# An antibody Fv against a ParE-like toxin domain

Target, a bacterial type II toxin-antitoxin ParE-like toxin domain: MRLLETAKFQRLRKRLKDRQEHDALKEAVLRILEDPSAGKKLKGEFKDLLSYRFQVRGRARRLIYKRDGDTITLLSFGPRQGVYK

Starting Fv: VH: QVQLVQSGAEVKKPGSSVKVSCKASGGTFSNYAIGWVRQAPGQGLEWMGVIYPPSGITDYPQRFQGRVTITADESTATAYMELRSLRSDDTAVYYCARGLSKYTVSNTLAYWGQGTLVTVSS VL: DIQMTQSPSSLSASVGDRVTITCRASDMVLGLLNWYQHKPGEAPKLLIYSANRLQTGVPSRFSGSGSGTDFTLTINNLQPEDFATYYCQQAFNPVGSFGGGTKVEIK

Folding the sequences together gives this model.
Amino acid sequence: MRLLETAKFQRLRKRLKDRQEHDALKEAVLRILEDPSAGKKLKGEFKDLLSYRFQVRGRARRLIYKRDGDTITLLSFGPRQGVYK
Amino acid sequence: QVQLVQSGAEVKKPGSSVKVSCKASGGTFSNYAIGWVRQAPGQGLEWMGVIYPPSGITDYPQRFQGRVTITADESTATAYMELRSLRSDDTAVYYCARGLSKYTVSNTLAYWGQGTLVTVSS
Amino acid sequence: DIQMTQSPSSLSASVGDRVTITCRASDMVLGLLNWYQHKPGEAPKLLIYSANRLQTGVPSRFSGSGSGTDFTLTINNLQPEDFATYYCQQAFNPVGSFGGGTKVEIK
Repeated sequence: MRLLETAKFQRLRKRLKDRQEHDALKEAVLRILEDPSAGKKLKGEFKDLLSYRFQVRGRARRLIYKRDGDTITLLSFGPRQGVYK
Repeated sequence: QVQLVQSGAEVKKPGSSVKVSCKASGGTFSNYAIGWVRQAPGQGLEWMGVIYPPSGITDYPQRFQGRVTITADESTATAYMELRSLRSDDTAVYYCARGLSKYTVSNTLAYWGQGTLVTVSS
Repeated sequence: DIQMTQSPSSLSASVGDRVTITCRASDMVLGLLNWYQHKPGEAPKLLIYSANRLQTGVPSRFSGSGSGTDFTLTINNLQPEDFATYYCQQAFNPVGSFGGGTKVEIK
């Protein structure tokens, strides 16, 4: 799988300082590479996007991505609130 | 088990082009990235670019943009790397390599060709 | 492009030693970092992928660790066949990049 990121994803990942947050995001990315359909298809204006749920210390996080053939584009991650902005 | 077999060594003059071939056998070629890496004498490994069959999407580092063209022919399971406007510092061993799996990040190069020596001399 | 700074550039060690090679990325690569072994006259060999995952057929004396921008390859119980140059490589973006290499010499 070819892996891309948006400018938003880049800003968010560069702000990660916590090792457990980083490791959980890494594992979430590896899981969607292994199974690109693992995310839940979103509705409404985001219907072309997928949301993969993961946890950090029992707290819910989302990884927002899309798949176009052999390309996965990482768009956003974080708590459900604000992850789609 | 996939094997990558590259074309033979070449001697080129400055200003010319070289096209190295890389044929995959013993596995699938589809949905696997084919990357190209070189090593000049006394130097480290240098990334040259990648192609994603069957889409044909390519990605090149800035320093090779405009000089390198990577192509693939799925029907023959063969990838090609063409380097143009050769200079003496392009003397190197050129490797092709295939990604580890179609479900890992494609820039993880697990299966390597034997290498092709390209010598650029006047 | 993401630059990879590898250290040391070379080291000498004895059979049985534990050696540590470090790699620093100019930007966070989300742990999508690979390690390769390269011996003269041979193609590079993948050792470790995704920072800490051991490739099939690689001896367990090799291990990788790290996250963010700082990564480490460790060779425990160094063997004569481990004489080689080792490279880190980020795989996070489509334009992969290698570290400068670490030459390991056995004494």

The site spans the target's N-terminal strand (M1–E5), a helical face between Q10 and E34, and the loop residue D70. The heavy chain mainly meets the strand and loop, while the light chain covers most of the helical face. Numbering is sequential along each chain. All structures and effects here come from a prediction model, and real binding may differ.

## The N-terminal strand and helical face

Trial 1 combines heavy-chain D59→E/V105→G/S106→R with light-chain S50→R. D59 salt-bridges target R2, V105 grazes the strand, S106 makes a backbone hydrogen bond with target M1, and S50 meets target K26 and L30. We'd expect far weaker binding than the starting design's. No reliable pose emerges, perhaps because both arginines land near positive target residues.

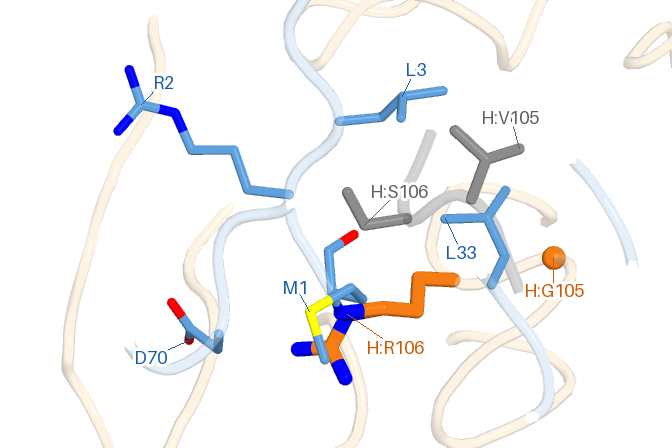
Heavy-chain S106→R/V105→G near target M1, R2 and L3, with old side chains gray, new ones orange and target residues blue. Each close-up shows one of several predicted models, with close polar atoms joined by dashes; the text goes by what most predictions agree on, which may be fewer bonds.

Trial 2 pairs heavy-chain T104→P with light-chain G31→Y. T104 bonds backbone to backbone with target M1, and G31 brushes target H22 and K26. The modelled variant seems a much weaker binder, with no dependable placement. Proline lacks a backbone NH, and tyrosine may crowd the helix.

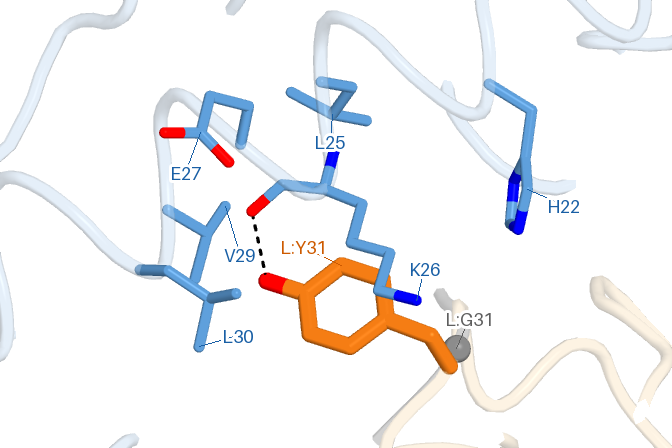
Light-chain G31→Y beside target H22, K26 and L30.

Trial 3 makes heavy-chain D59→L, at the salt bridge to target R2, and light-chain V29→D, which starts without steady contact. The predicted result is a large loss of binding. L59 only grazes target R2, D29 only grazes target R13, and light-chain M28 and F92 stop packing on that R13. Losing the charge pair probably contributes.

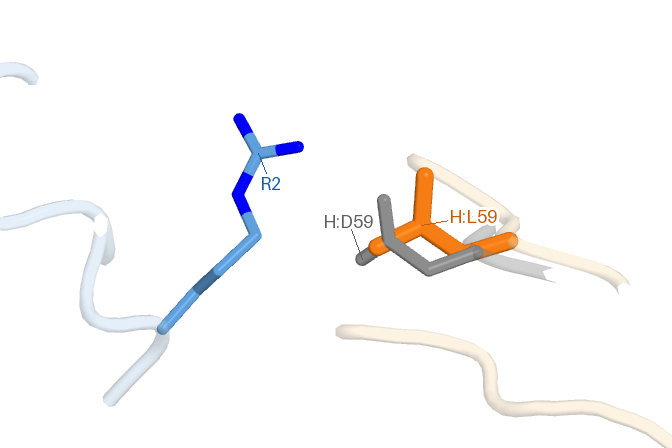
Heavy-chain D59→L opposite target R2.

Trial 4 is heavy-chain Y52→F/S101→G/T104→K/V105→G. Y52 packs on target R2, T104 bonds to target M1, and the other two contribute little contact. The swaps seem to do little to predicted binding. F52 covers target M1 and R2, and light-chain L32 and P94 gain packing, possibly offsetting the backbone bonds lost at heavy-chain 104 and 106.

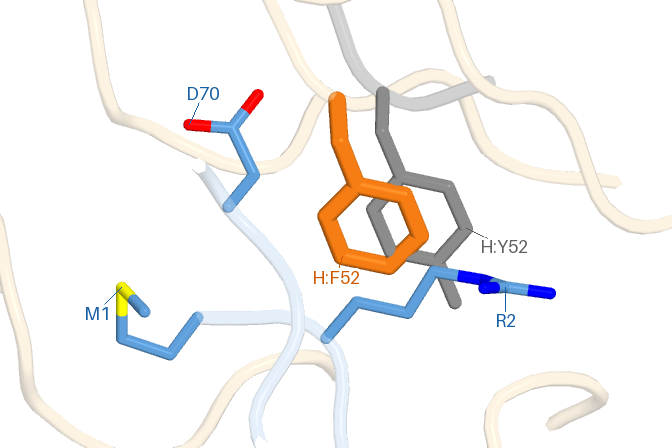
Heavy-chain Y52→F near target M1, R2 and D70.

Trial 5 tests light-chain D27→Y/L30→Q. D27 salt-bridges target K14, and L30 rests on target L25 and V29. We'd expect binding to fall far below the starting design's. The model finds no convincing pose, plausibly because a charge pair and a hydrophobic anchor disappear together.

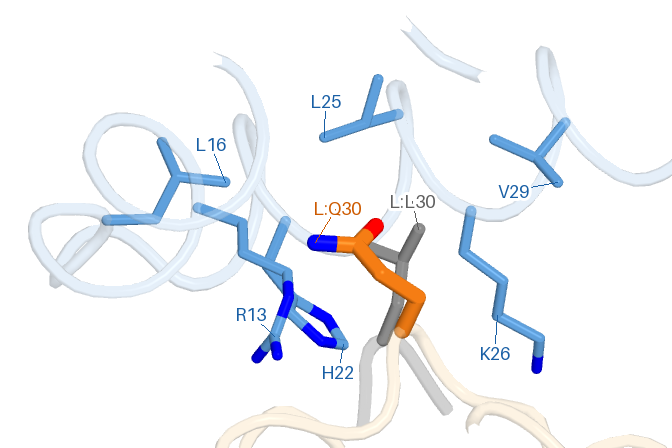
Light-chain L30→Q, overlaid on the earlier pose, near target L25 and V29.

## Around target D70, K26 and R2

Trial 6 is heavy-chain P54→S/S55→D/V105→G/S106→E. S55 hydrogen-bonds to target D70 and S106 to target M1, while P54 and V105 make little contact. Modelled with the target, this looks a much weaker binder. S54 and D55 both bond to target D70, but D55 brings a like charge close, and positions 104 and 106 lose their backbone bonds. Repulsion and a loosened CDR-H3 may both matter.

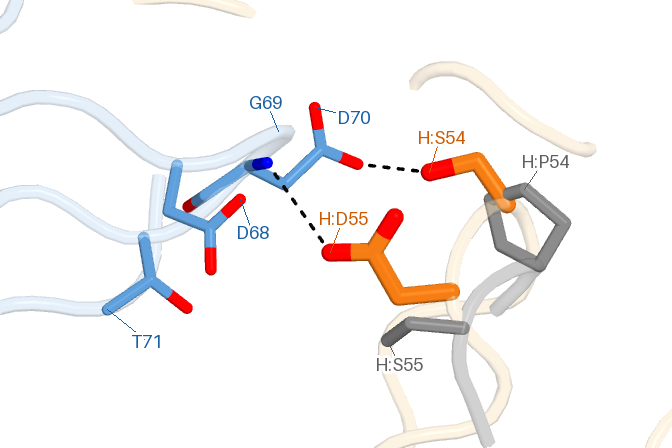
Heavy-chain P54→S/S55→D beside target G69, D70 and T71.

Trial 7 joins heavy-chain N107→S, at a position without steady contact, to light-chain N52→D, where the asparagine hydrogen-bonds to target K26. Taking these on would improve predicted binding, and the variant becomes the working design. D52 only brushes target K26 here, and light-chain S67 gains a hydrogen bond to target D23 while others elsewhere vanish. An acid near lysine is sensible, but these contacts don't explain the gain.

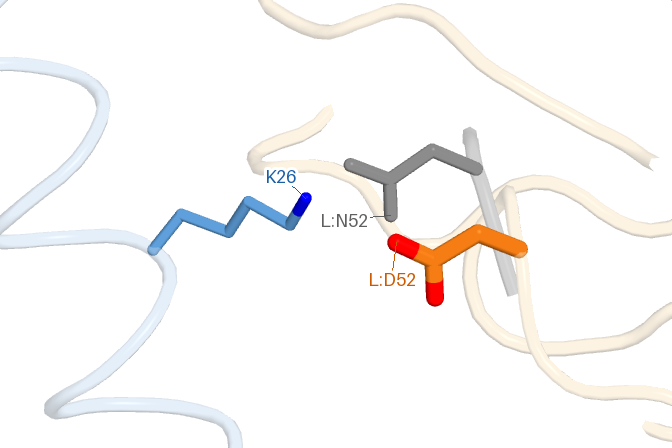
Light-chain N52→D next to target K26.

Trial 8 makes heavy-chain I57→T/S106→E. I57 packs on target R2, and S106 holds target M1 through its backbone. The change seems to hurt predicted binding. Both contacts survive and E106 adds packing on target R2, so the cause is unclear.

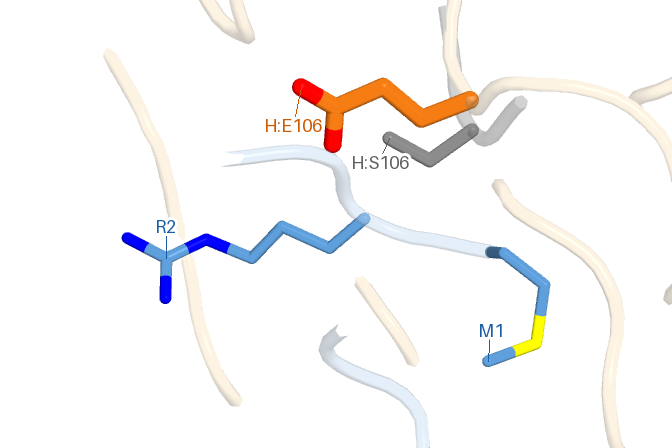
Heavy-chain S106→E near target M1 and R2.

Trial 9 is heavy-chain Y52→P/D59→N. In the working design, Y52 skims target D70 and D59 pairs with target R2. We'd expect weaker binding from this variant. P52 packs on target R2, but N59 has no steady contact. Asparagine keeps aspartate's shape without its charge, again suggesting that the salt bridge matters.

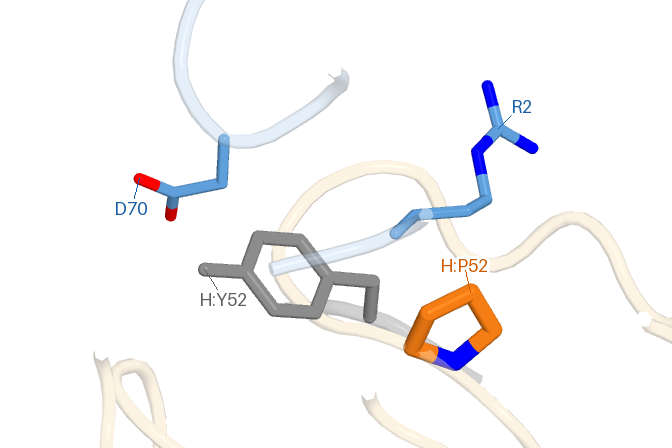
Heavy-chain Y52→P near target R2 and D70.

## CDR-H3 and its neighbouring loops

Trial 10 combines heavy-chain V105→A/S106→A with light-chain M28→L/L32→K. V105 packs on target L3, and S106 bonds to target M1. M28 meets target R13, L16 and H22, while L32 grazes target L3, L30 and L33. The modelled variant appears a far weaker binder and has no trustworthy pose. Lysine beside that hydrophobic patch is one suspect.

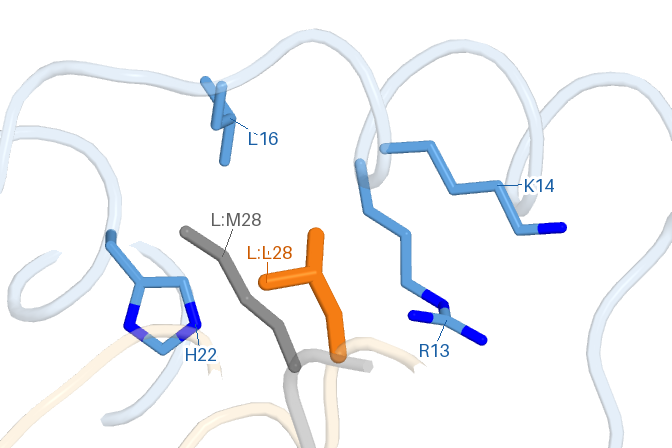
Light-chain M28→L among target R13, L16 and H22.

Trial 11 makes heavy-chain P54→F/G99→S/S106→G with light-chain G96→S. Only S106 has a steady contact, its backbone bond with target M1. The predicted result is improved binding, so this becomes the working design. F54 packs on target D70, heavy-chain S55 regains its bond there, and G106 keeps the backbone bond. Light-chain L30 and S50 pick up target K26, while the new serines make no steady contact. The added ring and compact glycine may help, though neither is tested alone.

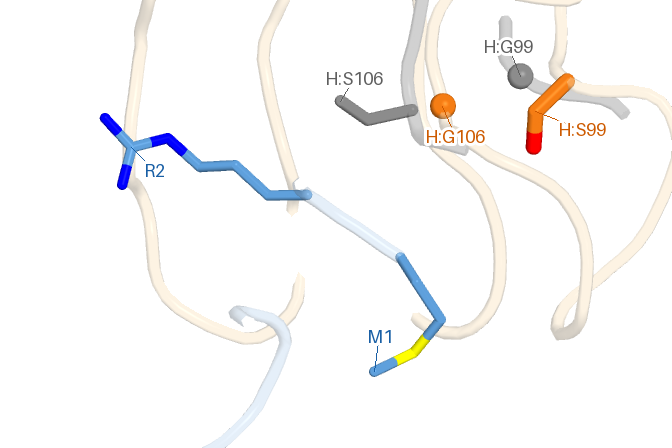
Heavy-chain S106→G/G99→S, with target M1 and R2.

Trial 12 is heavy-chain S55→D/V105→G. S55 bonds to target D70, and V105 lightly touches target M1, L3 and L33. The pair seems to hurt predicted binding. D55 adds contacts with target G69 and D70, but again sets acid against acid, and light-chain contacts with target R19 and H22 are lost. Since G105 is tolerated in trial 4, D55 is the likelier cause.

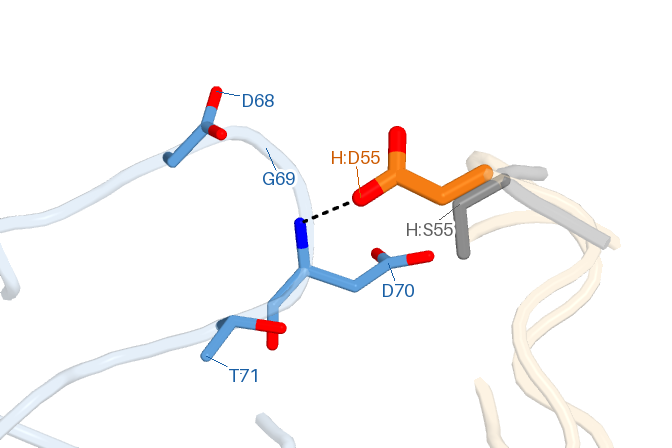
Heavy-chain S55→D against target G69 and D70.

## Across the loop, strand and helices

Trial 13 combines heavy-chain F54→Y/T104→N with light-chain L30→R/S50→D. F54 covers target D70, and T104 bonds to target M1. Light-chain L30 packs on target L25, K26 and V29, and S50 meets target K26 and L30. We'd expect binding far weaker than the working design's. As in trial 5, no reliable pose forms, consistent with light-chain position 30 needing a nonpolar side chain.

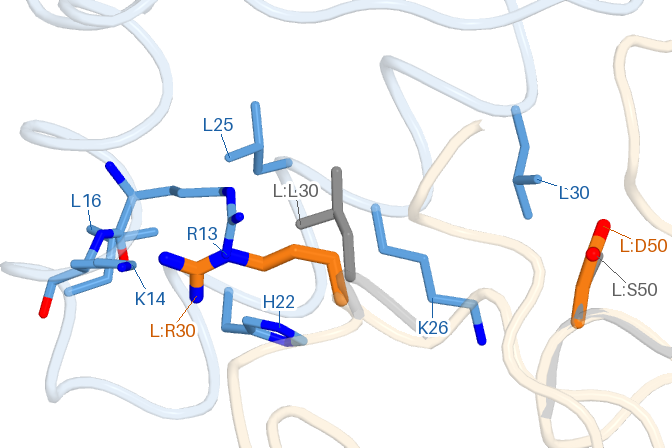
Light-chain L30→R/S50→D, overlaid on the earlier pose, near target L25, K26 and L30.

Trial 14 is heavy-chain Y52→F/G106→P. Y52 lies on target R2, and G106 bonds to target M1. In the model, this looks a weaker binder. F52 packs on target R2 and D70, and P106 packs on target M1 and R2 but loses the backbone bond. With F52 tolerated in trial 4, the rigid proline is the stronger suspect.

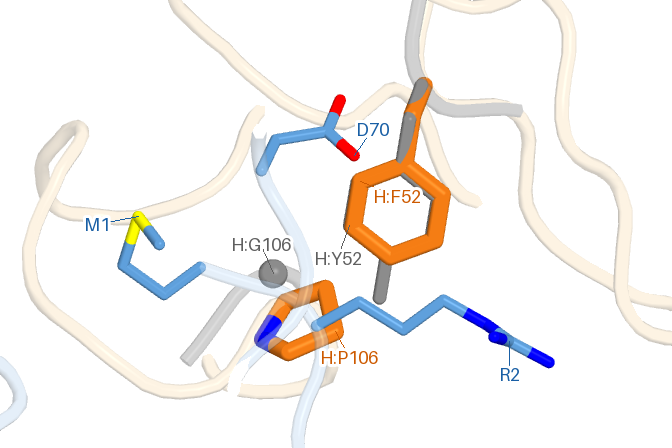
Heavy-chain Y52→F/G106→P around target M1, R2 and D70.

Trial 15 makes heavy-chain Y52→R/Y103→V/V105→A with light-chain R53→H. Y52 packs on target R2 and Y103 on target E34, V105 makes glancing contact, and R53 salt-bridges target E27 and E34. Adopting these would bring a large predicted loss of binding. V103 keeps its packing, but R52 puts positive charge beside target R2, and H53 loses both salt bridges. Both charge changes probably cost.

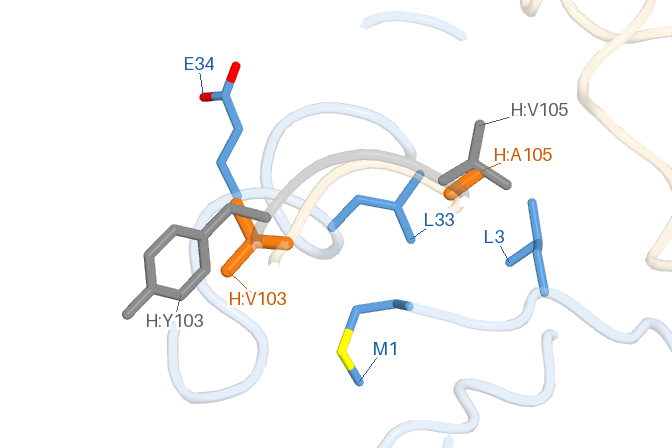
Heavy-chain Y103→V/V105→A near target L3, L33 and E34.

Trial 16 combines heavy-chain S55→K/T104→I/G106→M with light-chain D52→Y. S55 bonds to target D70, T104 and G106 bond to target M1, and D52 by now salt-bridges target K26. The set seems to hurt predicted binding badly. The backbone bonds persist, but K55 finds no steady partner and Y52 bonds to target E27 instead. Light-chain L30 and S50 also release target K26, suggesting a looser hold on the helix.

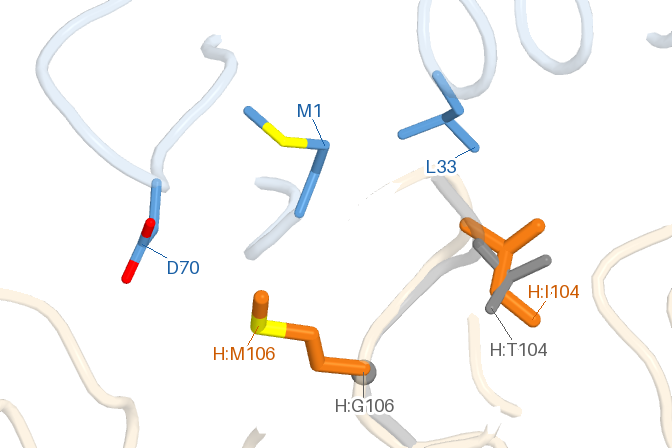
Heavy-chain T104→I/G106→M near target M1, L33 and D70.

## What the target favors

The best design comes from trial 11. It carries heavy-chain P54→F/G99→S/S106→G/N107→S and light-chain N52→D/G96→S, has a confidently modelled interface, and is predicted to bind far better than the start.

Final Fv: VH: QVQLVQSGAEVKKPGSSVKVSCKASGGTFSNYAIGWVRQAPGQGLEWMGVIYPFSGITDYPQRFQGRVTITADESTATAYMELRSLRSDDTAVYYCARSLSKYTVGSTLAYWGQGTLVTVSS VL: DIQMTQSPSSLSASVGDRVTITCRASDMVLGLLNWYQHKPGEAPKLLIYSADRLQTGVPSRFSGSGSGTDFTLTINNLQPEDFATYYCQQAFNPVSSFGGGTKVEIK

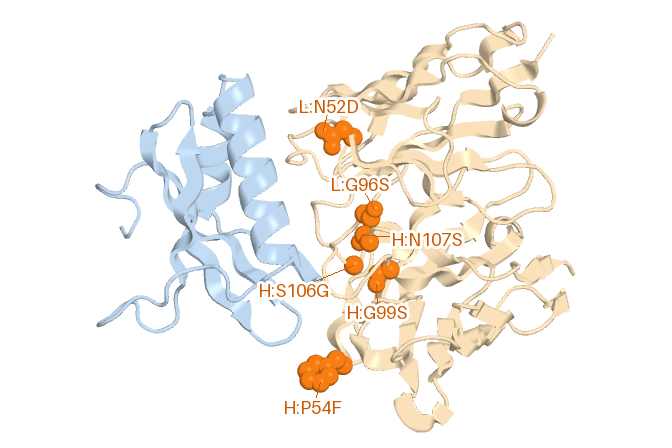
The final complex, with the target pale blue, the binder pale orange and changed side chains as orange spheres.

Most swaps are tested in groups, so individual preferences remain inferences. On the heavy chain, the predictions favor D59 pairing with target R2, flanked by packing from I57 and an aromatic at 52. Positions 104 and 106 bond to target M1 through the backbone, with glycine at 106 in the best design. Target D70 suits an aromatic at 54 and a small, neutral hydrogen-bonding residue at 55.

On the light chain, they favor hydrophobic L30 against target L25 and V29, with M28, F92 and P94 supplying further packing. Charges should complement the target: D27 with target K14, D52 with target K26, and R53 with target E27 and E34.

The predictions disfavor like charges beside target R2 or D70, proline at heavy-chain 104 or 106, polar replacements for light-chain L30, and giving up existing salt bridges.